# Nanobody mutations against a Lachnospiraceae helix-turn-helix protein

The nanobody covered a largely polar surface of its target, a DNA-binding helix-turn-helix protein from Lachnospiraceae. The patch took in the N-terminal segment, the helix following it and two more distant, glutamate-bearing stretches of the chain. All structures and outcomes here came from computation, and no affinity was measured.

Target sequence: MAVQNHLKECRLASGRTQGEVSQAIQANINTISRYELGENCPSLEMALRLAAYYQKTIEELFELEDGNQKG

Starting nanobody: QVQLQESGGGLVQAGGSLRLSCAASGSVSRNDPMGWYRQAPGKQREFVAISKGTKPFYAGSVKGRFTISRDNAKNTVYLQMNSLEPEDTAVYYCNVEQRRIEYWGQGTQVTVSA

Predicted starting complex, target first:
Amino acid sequence: MAVQNHLKECRLASGRTQGEVSQAIQANINTISRYELGENCPSLEMALRLAAYYQKTIEELFELEDGNQKG
Amino acid sequence: QVQLQESGGGLVQAGGSLRLSCAASGSVSRNDPMGWYRQAPGKQREFVAISKGTKPFYAGSVKGRFTISRDNAKNTVYLQMNSLEPEDTAVYYCNVEQRRIEYWGQGTQVTVSA
Repeated sequence: MAVQNHLKECRLASGRTQGEVSQAIQANINTISRYELGENCPSLEMALRLAAYYQKTIEELFELEDGNQKG
Repeated sequence: QVQLQESGGGLVQAGGSLRLSCAASGSVSRNDPMGWYRQAPGKQREFVAISKGTKPFYAGSVKGRFTISRDNAKNTVYLQMNSLEPEDTAVYYCNVEQRRIEYWGQGTQVTVSA
């Protein structure tokens, strides 16, 4: 499933480091990095935690690539 | 490979405005993040604004004063900088990330006099 995200962009806008997010979410910093790179997709629980942390909706952070998935 | 060319920098009085442009050579998708960072003398480079898809993202220090926009047909991103303050003085760098590779422009100087 191709889920595109804006996690890096939101972190940059918030002025946070990956280390700060790692501590706040209680996840390994490598896990945060892999989410931002699109290498791993967060679980629903993790996506909700990230959305709460950044004070954004899930739809502001994540989207499906609907047009590309049918190709 | 992407090459970036910034323009629009200069000297302006506090309270003034400038509009920066950054044109990319090569193929850049609207979903490739394009944006701006800045670096003041003796300081670390900091994030200013980025456009990915149709969504803009801003550093807190510039939100409400700066507006990023993007013309995907021209592979160009713009930064409208209003209500400029002396602390906005920096070299502004254009950036695009494509396939996890970051490309940077040479920078354009913005100087805001009191």

Residues are numbered sequentially along each chain, not by an antibody scheme. Each mutant was made from the best design so far, called the parent, and compared with it. Mutated residues always belong to the nanobody.

## Y58->W and R100->Y

In CDR2, Y58 only grazed target A13. In CDR3, R100 lay against target L37 and E39, with a hydrogen bond to the L37 backbone and a salt bridge to E39. With Y58->W and R100->Y together, the modelled interface deteriorated. The mutant could not be placed reliably on the target. Tyrosine cannot replace the charge pairing with E39, but the tryptophan may also have been responsible.

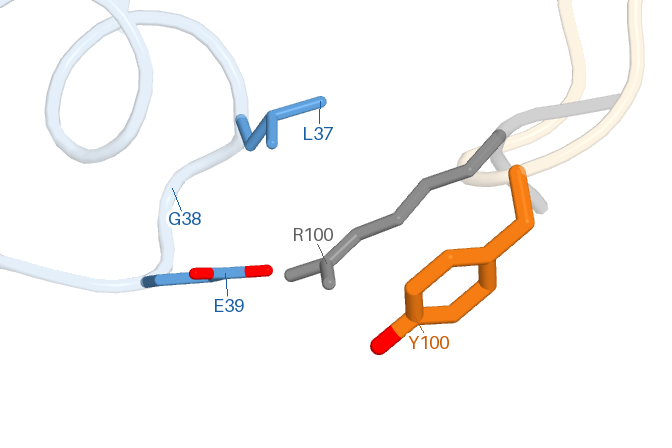
R100->Y laid onto the parent's pose, with the old side chain in gray, the new one in orange and target L37, G38 and E39 in blue. Here and below, any dashes link polar atoms that lie close in one sampled model; some don't hold up in repeat predictions, and the text doesn't count them.

## G53->R

G53 in CDR2 had no stable contact with the target. The predicted effect of G53->R on its own was negative, and the starting design remained the parent. No dependable pose emerged, so there were no contacts to explain why an arginine fared poorly in this background.

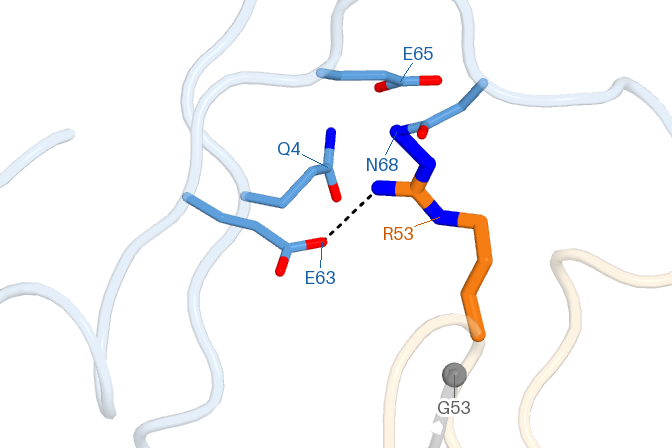
G53->R beside target Q4, E63, E65 and N68.

## E97->F

E97 in CDR3 formed a salt bridge with target K8. After E97->F the modelled interface was about as good as before, and the mutation was not kept. The phenylalanine rested against target L37, while nanobody K52 lost its salt bridge to E9 and R100 its packing against L37 and E39. The new hydrophobic contact may have roughly offset the losses.

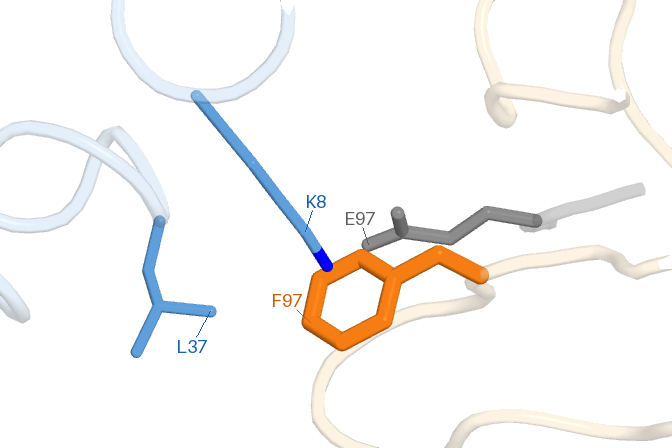
E97->F with target K8 and L37.

## P33->R, G53->R and R100->K

P33 in CDR1 brushed target E9, G53 had no lasting partner, and R100 engaged L37 and E39. Combining P33->R, G53->R and R100->K improved the modelled interface, and this mutant became the parent.

R33 lay along target K8 and E9, formed a salt bridge with E9 and hydrogen-bonded to the E36 backbone. R53 leaned on Q4 and E63 and paired with both E63 and E65. K100 kept the L37 contact and the E39 salt bridge. Elsewhere, nanobody E97 gained packing against K8, K52 lost its Q4 packing and E9 salt bridge, and K55 lost its bond to the E59 backbone. Added positive charge plausibly suited these glutamates, but no single mutation could be credited. Since G53->R had been unfavorable alone, its value apparently depended on its companions.

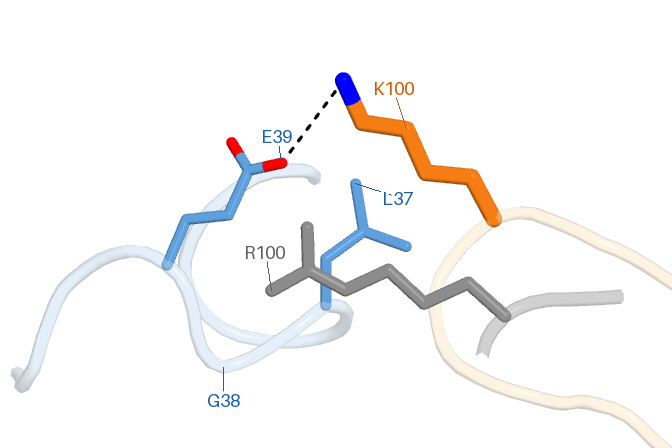
R100->K with target L37, G38 and E39.

## R33->P and K100->G

R33 contacted target K8, E9 and E36, while K100 touched L37 and paired with E39. R33->P and K100->G together had a strongly negative predicted effect. The model found no convincing arrangement for the complex. Removing positive partners for both E9 and E39 was a likely cause, though the share of each was unknown.

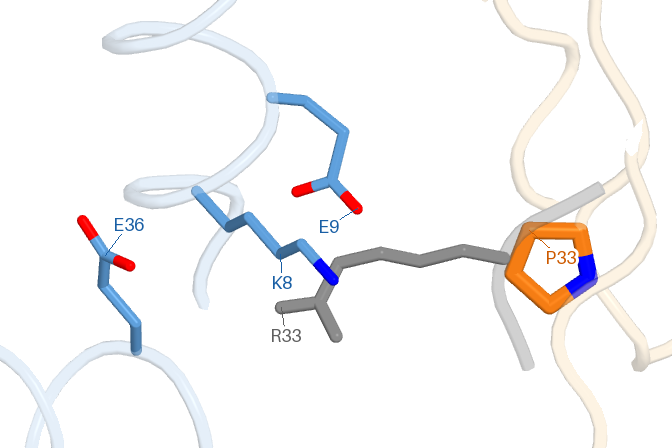
R33->P with target K8, E9 and E36.

## Y58->V

Y58 had only a glancing contact with target A13. The modelled interface deteriorated sharply with Y58->V, and the nanobody's position became uncertain. So marginal a contact did not explain the result. Valine branches at its beta carbon and might have disturbed the local structure of CDR2.

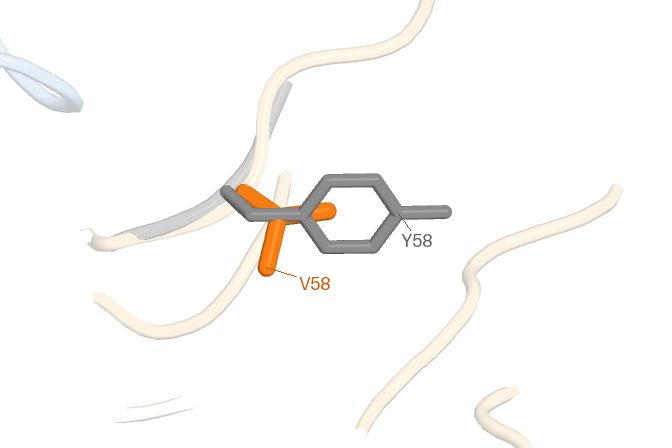
Y58->V laid onto the parent's pose, with no target residue near enough to draw.

## K52->N and K55->S

In CDR2, K52 hydrogen-bonded to target Q4 and the N5 backbone and lay across H6 and E9. K55 touched H6 and bonded to the E60 backbone. For K52->N with K55->S, the predicted effect was heavily negative. No trustworthy pose remained. Both replacements were shorter and uncharged, so they probably could not reproduce the lysines' reach to the target backbone.

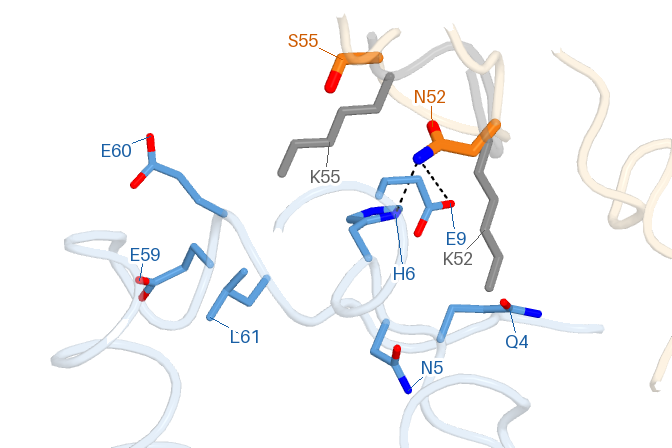
K52->N and K55->S with target Q4, N5, H6, E9, E59 and E60.

## R30->S

R30 in CDR1 skimmed Q69 and K70 in the target's C-terminal tail. R30->S made the modelled interface deteriorate. The serine found no regular partner, and nanobody R53 lost its salt bridge to target E65. R30 may therefore have helped indirectly, by supporting its neighbors or adding positive charge near an acidic stretch.

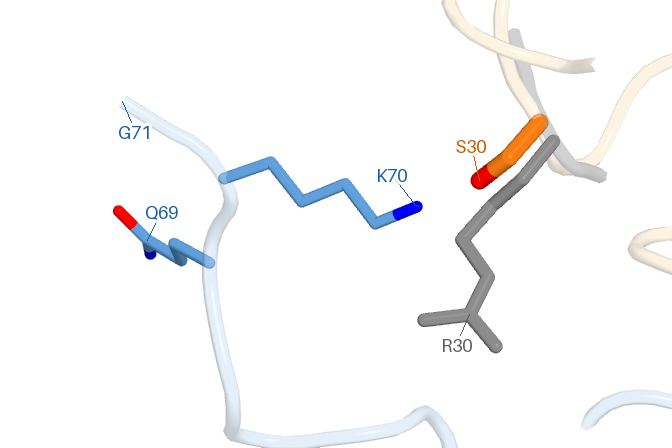
R30->S with target Q69, K70 and G71.

## K52->N

The K52->N mutation was next made alone, replacing the lysine that spanned target Q4, N5, H6 and E9. Its predicted effect was negative. Asparagine still touched H6 and E9 and hydrogen-bonded to E9, but the bonds to Q4 and N5 were gone, probably because it was too short. Nanobody N31 also lost its contact with Q4, while E102 gained a salt bridge to K8. The earlier double mutant had fared worse still, suggesting that K55 contributed too.

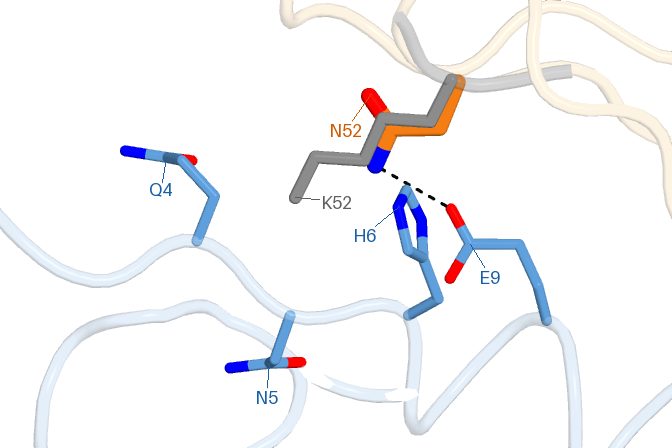
K52->N with target Q4, N5, H6 and E9.

## R33->P, K52->R and R53->G

R33 paired with target E9, K52 bonded to Q4 and N5, and R53 paired with E63 and E65. Under R33->P, K52->R and R53->G, the modelled interface deteriorated severely. The complex had no well-defined pose. Losing the salt bridges of both arginines seemed the likeliest cause, and the mutant said little about K52->R itself.

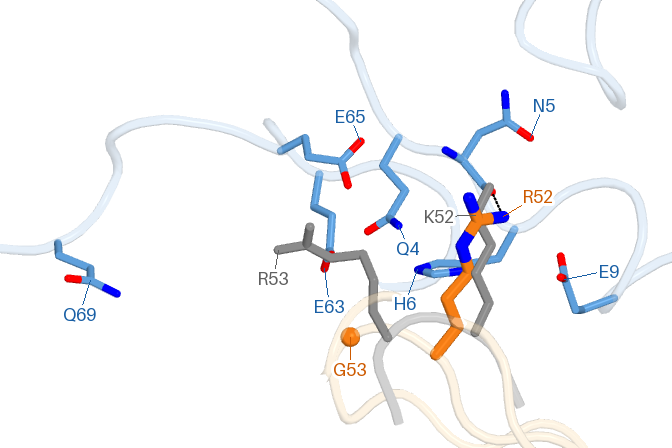
K52->R and R53->G with target Q4, N5, H6, E9, E63 and E65.

## K52->R and E102->D

K52 again started from its contacts with target Q4, N5, H6 and E9, while E102 in CDR3 only just reached K8. The predicted effect of K52->R with E102->D was positive, and both were carried forward.

R52 preserved the lysine's contacts, as suits another long hydrogen-bond donor, and D102 had no consistent partner. Nanobody N31 stopped packing against Q4, and R33 came close to the like-charged target K8. These contacts did not account for the gain, which could not be assigned to either mutation.

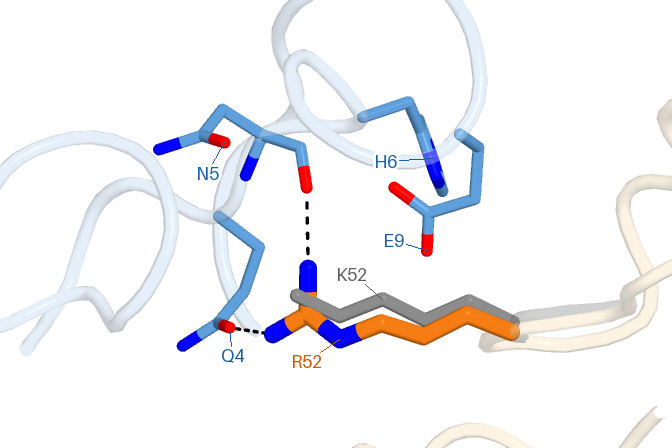
K52->R with target Q4, N5, H6 and E9.

## R99->G

R99 in CDR3 lightly touched target L37 and E39. R99->G left the modelled interface essentially unchanged, and the parent was retained. Glycine still grazed L37. Despite lying near a glutamate, the arginine had apparently contributed little.

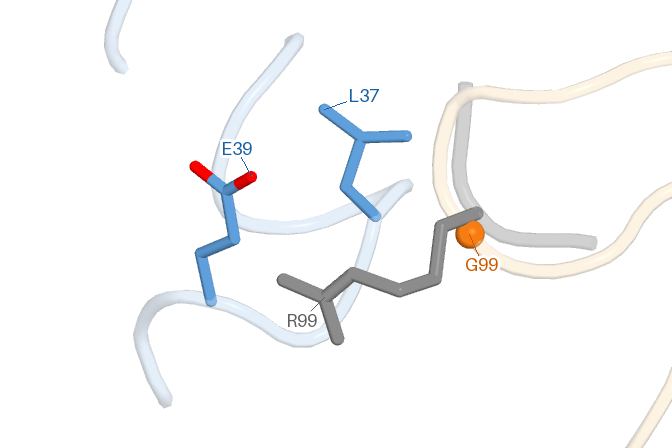
R99->G with target L37 and E39.

## R99->G and I101->K

R99->G, at the fringe of target L37 and E39, was next combined with I101->K, at a CDR3 position with no persistent target contact. The predicted effect was neutral, and neither mutation was kept. G99 brushed L37 and K101 found no partner, suggesting that extra positive charge did little without an acidic group to pair with.

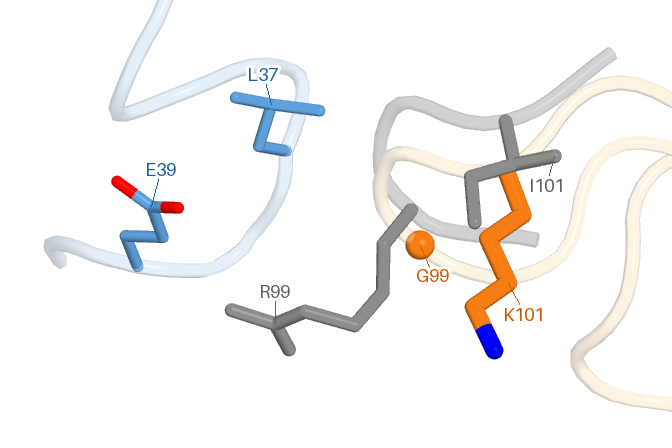
R99->G and I101->K with target L37 and E39.

## R30->N, F57->D and E97->W

In this parent, R30 formed a salt bridge with target E65, F57 in CDR2 covered H6, E9 and C10, and E97 lay against K8 and paired with it. With R30->N, F57->D and E97->W, the modelled interface deteriorated greatly. The nanobody could not be positioned with confidence. Swapping an aromatic ring for a negative charge beside E9 was a plausible cause, but the other mutations removed charge pairs and may have shared the blame.

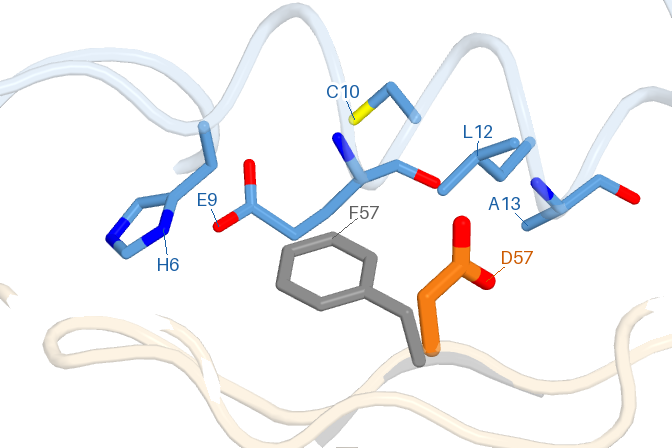
F57->D laid onto the parent's pose, with target H6, E9, C10, L12 and A13.

## R52->S

R52 hydrogen-bonded to target Q4 and the N5 backbone and rested on H6 and E9. R52->S had a large negative predicted effect. Serine bonded to H6 and E9 instead, without the packing. Nanobody N31 and R33 picked up bonds to Q4 and N5 respectively, and K100 settled against E39, but R53 lost its salt bridge to E65. As with asparagine, a short polar residue seemed unable to do the job of a long basic one.

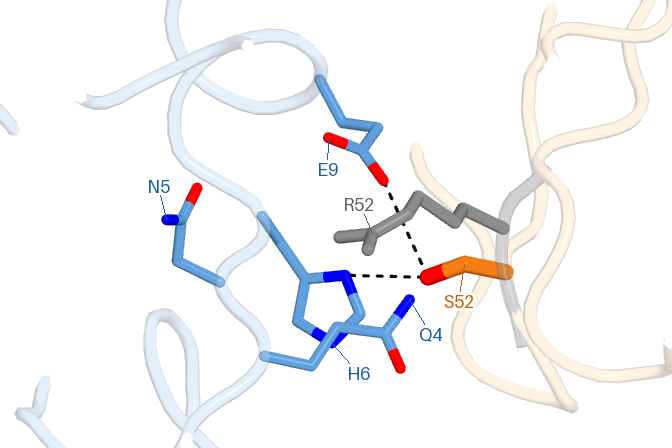
R52->S with target Q4, N5, H6 and E9.

## Y58->L

Y58 still sat at the very edge of target A13. The modelled interface held level with Y58->L, which was not adopted. Leucine grazed A13 in the same way, and nanobody R53 gained a contact with H6. The aromatic ring thus appeared dispensable. The contrast with valine in an earlier parent might reflect side-chain shape, since leucine, like tyrosine, is unbranched at the beta carbon.

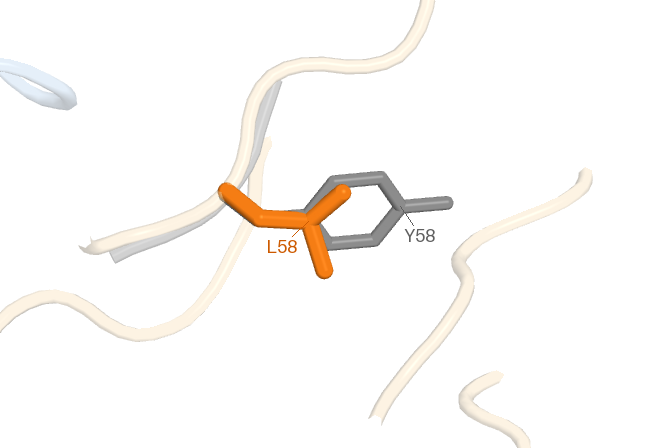
Y58->L, with no target residue within drawing distance.

## N31->Y

N31 in CDR1 donated a hydrogen bond to target E65. The predicted effect of N31->Y was sharply negative, and the mutant had no credible pose. The bulky ring may have crowded the region around target Q4 and E65, in addition to displacing that bond.

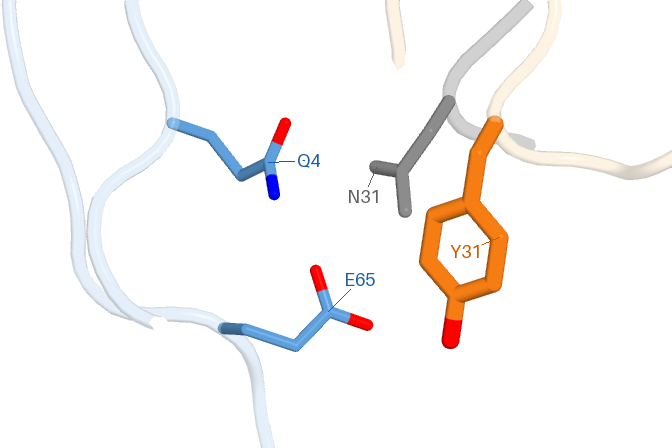
N31->Y laid onto the parent's pose, with target Q4 and E65.

## P56->T

P56 in CDR2 made no sustained contact with the target. With P56->T the modelled interface improved, and the mutant became the parent. Threonine made no such contact either, and nanobody N31 lost its bond to E65, so the contacts offered no explanation. Removing proline may have relaxed the backbone between the interface residues K55 and F57.

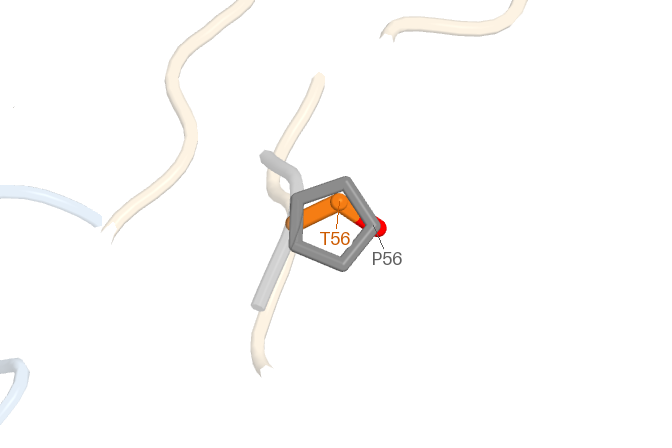
P56->T, with no target residue close enough to show.

## R33->P, R52->S and A59->D

R33 contacted target K8, E9 and E36, R52 spanned Q4, N5, H6 and E9, and A59 in CDR2 grazed A13. R33->P, R52->S and A59->D together caused a steep deterioration of the modelled interface.

P33 merely brushed E9, S52 bonded to H6 and E9 and lay against the latter, and D59 stayed marginal at A13. Nanobody R53 and E97 lost their packing against E63 and K8 respectively. R52->S had already been very costly alone, so the other mutations' contributions were unclear.

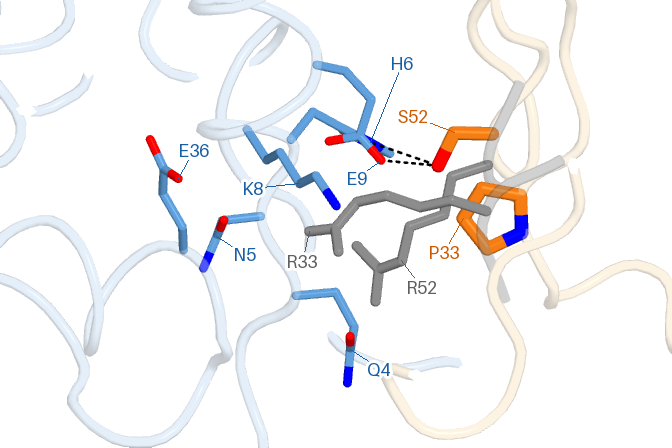
R52->S and R33->P with target Q4, N5, H6, K8, E9 and E36.

## The final design and what the target favored

The best design carried P33->R, K52->R, G53->R, P56->T, R100->K and E102->D. Its modelled interface was confidently predicted and greatly improved over the start.

Final nanobody: QVQLQESGGGLVQAGGSLRLSCAASGSVSRNDRMGWYRQAPGKQREFVAISRRTKTFYAGSVKGRFTISRDNAKNTVYLQMNSLEPEDTAVYYCNVEQRKIDYWGQGTQVTVSA

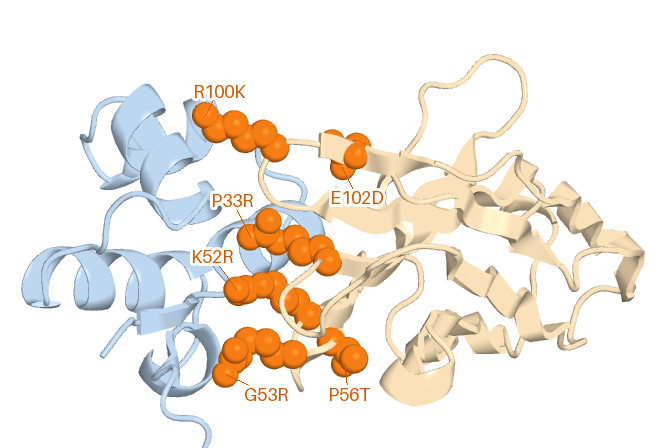
The final complex, with the target in pale blue, the nanobody in pale orange and the side chains that differ from the start as orange spheres.

The predictions favored long basic side chains placed where they could reach the target's glutamates and backbone. Nanobody R33 paired with E9, R53 with E63 and E65, and K100 with E39, although these arrived as a set and R53 alone was unfavorable. Position 52 had the clearest requirement: lysine or arginine, spanning target Q4, N5, H6 and E9. Nanobody K55 added contact with H6 and the E59 backbone.

Hydrophobic residues completed the modelled interface, with nanobody F57 over H6, E9 and C10, I50 against E9, and framework F47 against L12 and A13. The F47 and I50 positions were never varied. Nanobody E97 complemented target K8, though phenylalanine did about as well in the starting design. Like charges remained close between nanobody R33 and target K8, and between nanobody K63 and target K56.

Away from the main contacts, the predictions favored threonine over proline at nanobody position 56 and were indifferent to the changes at 99 and 101. They argued against short side chains at 52, serine at 30, tyrosine at 31 and valine at 58, and against combinations that stripped away the basic residues facing the target's glutamates.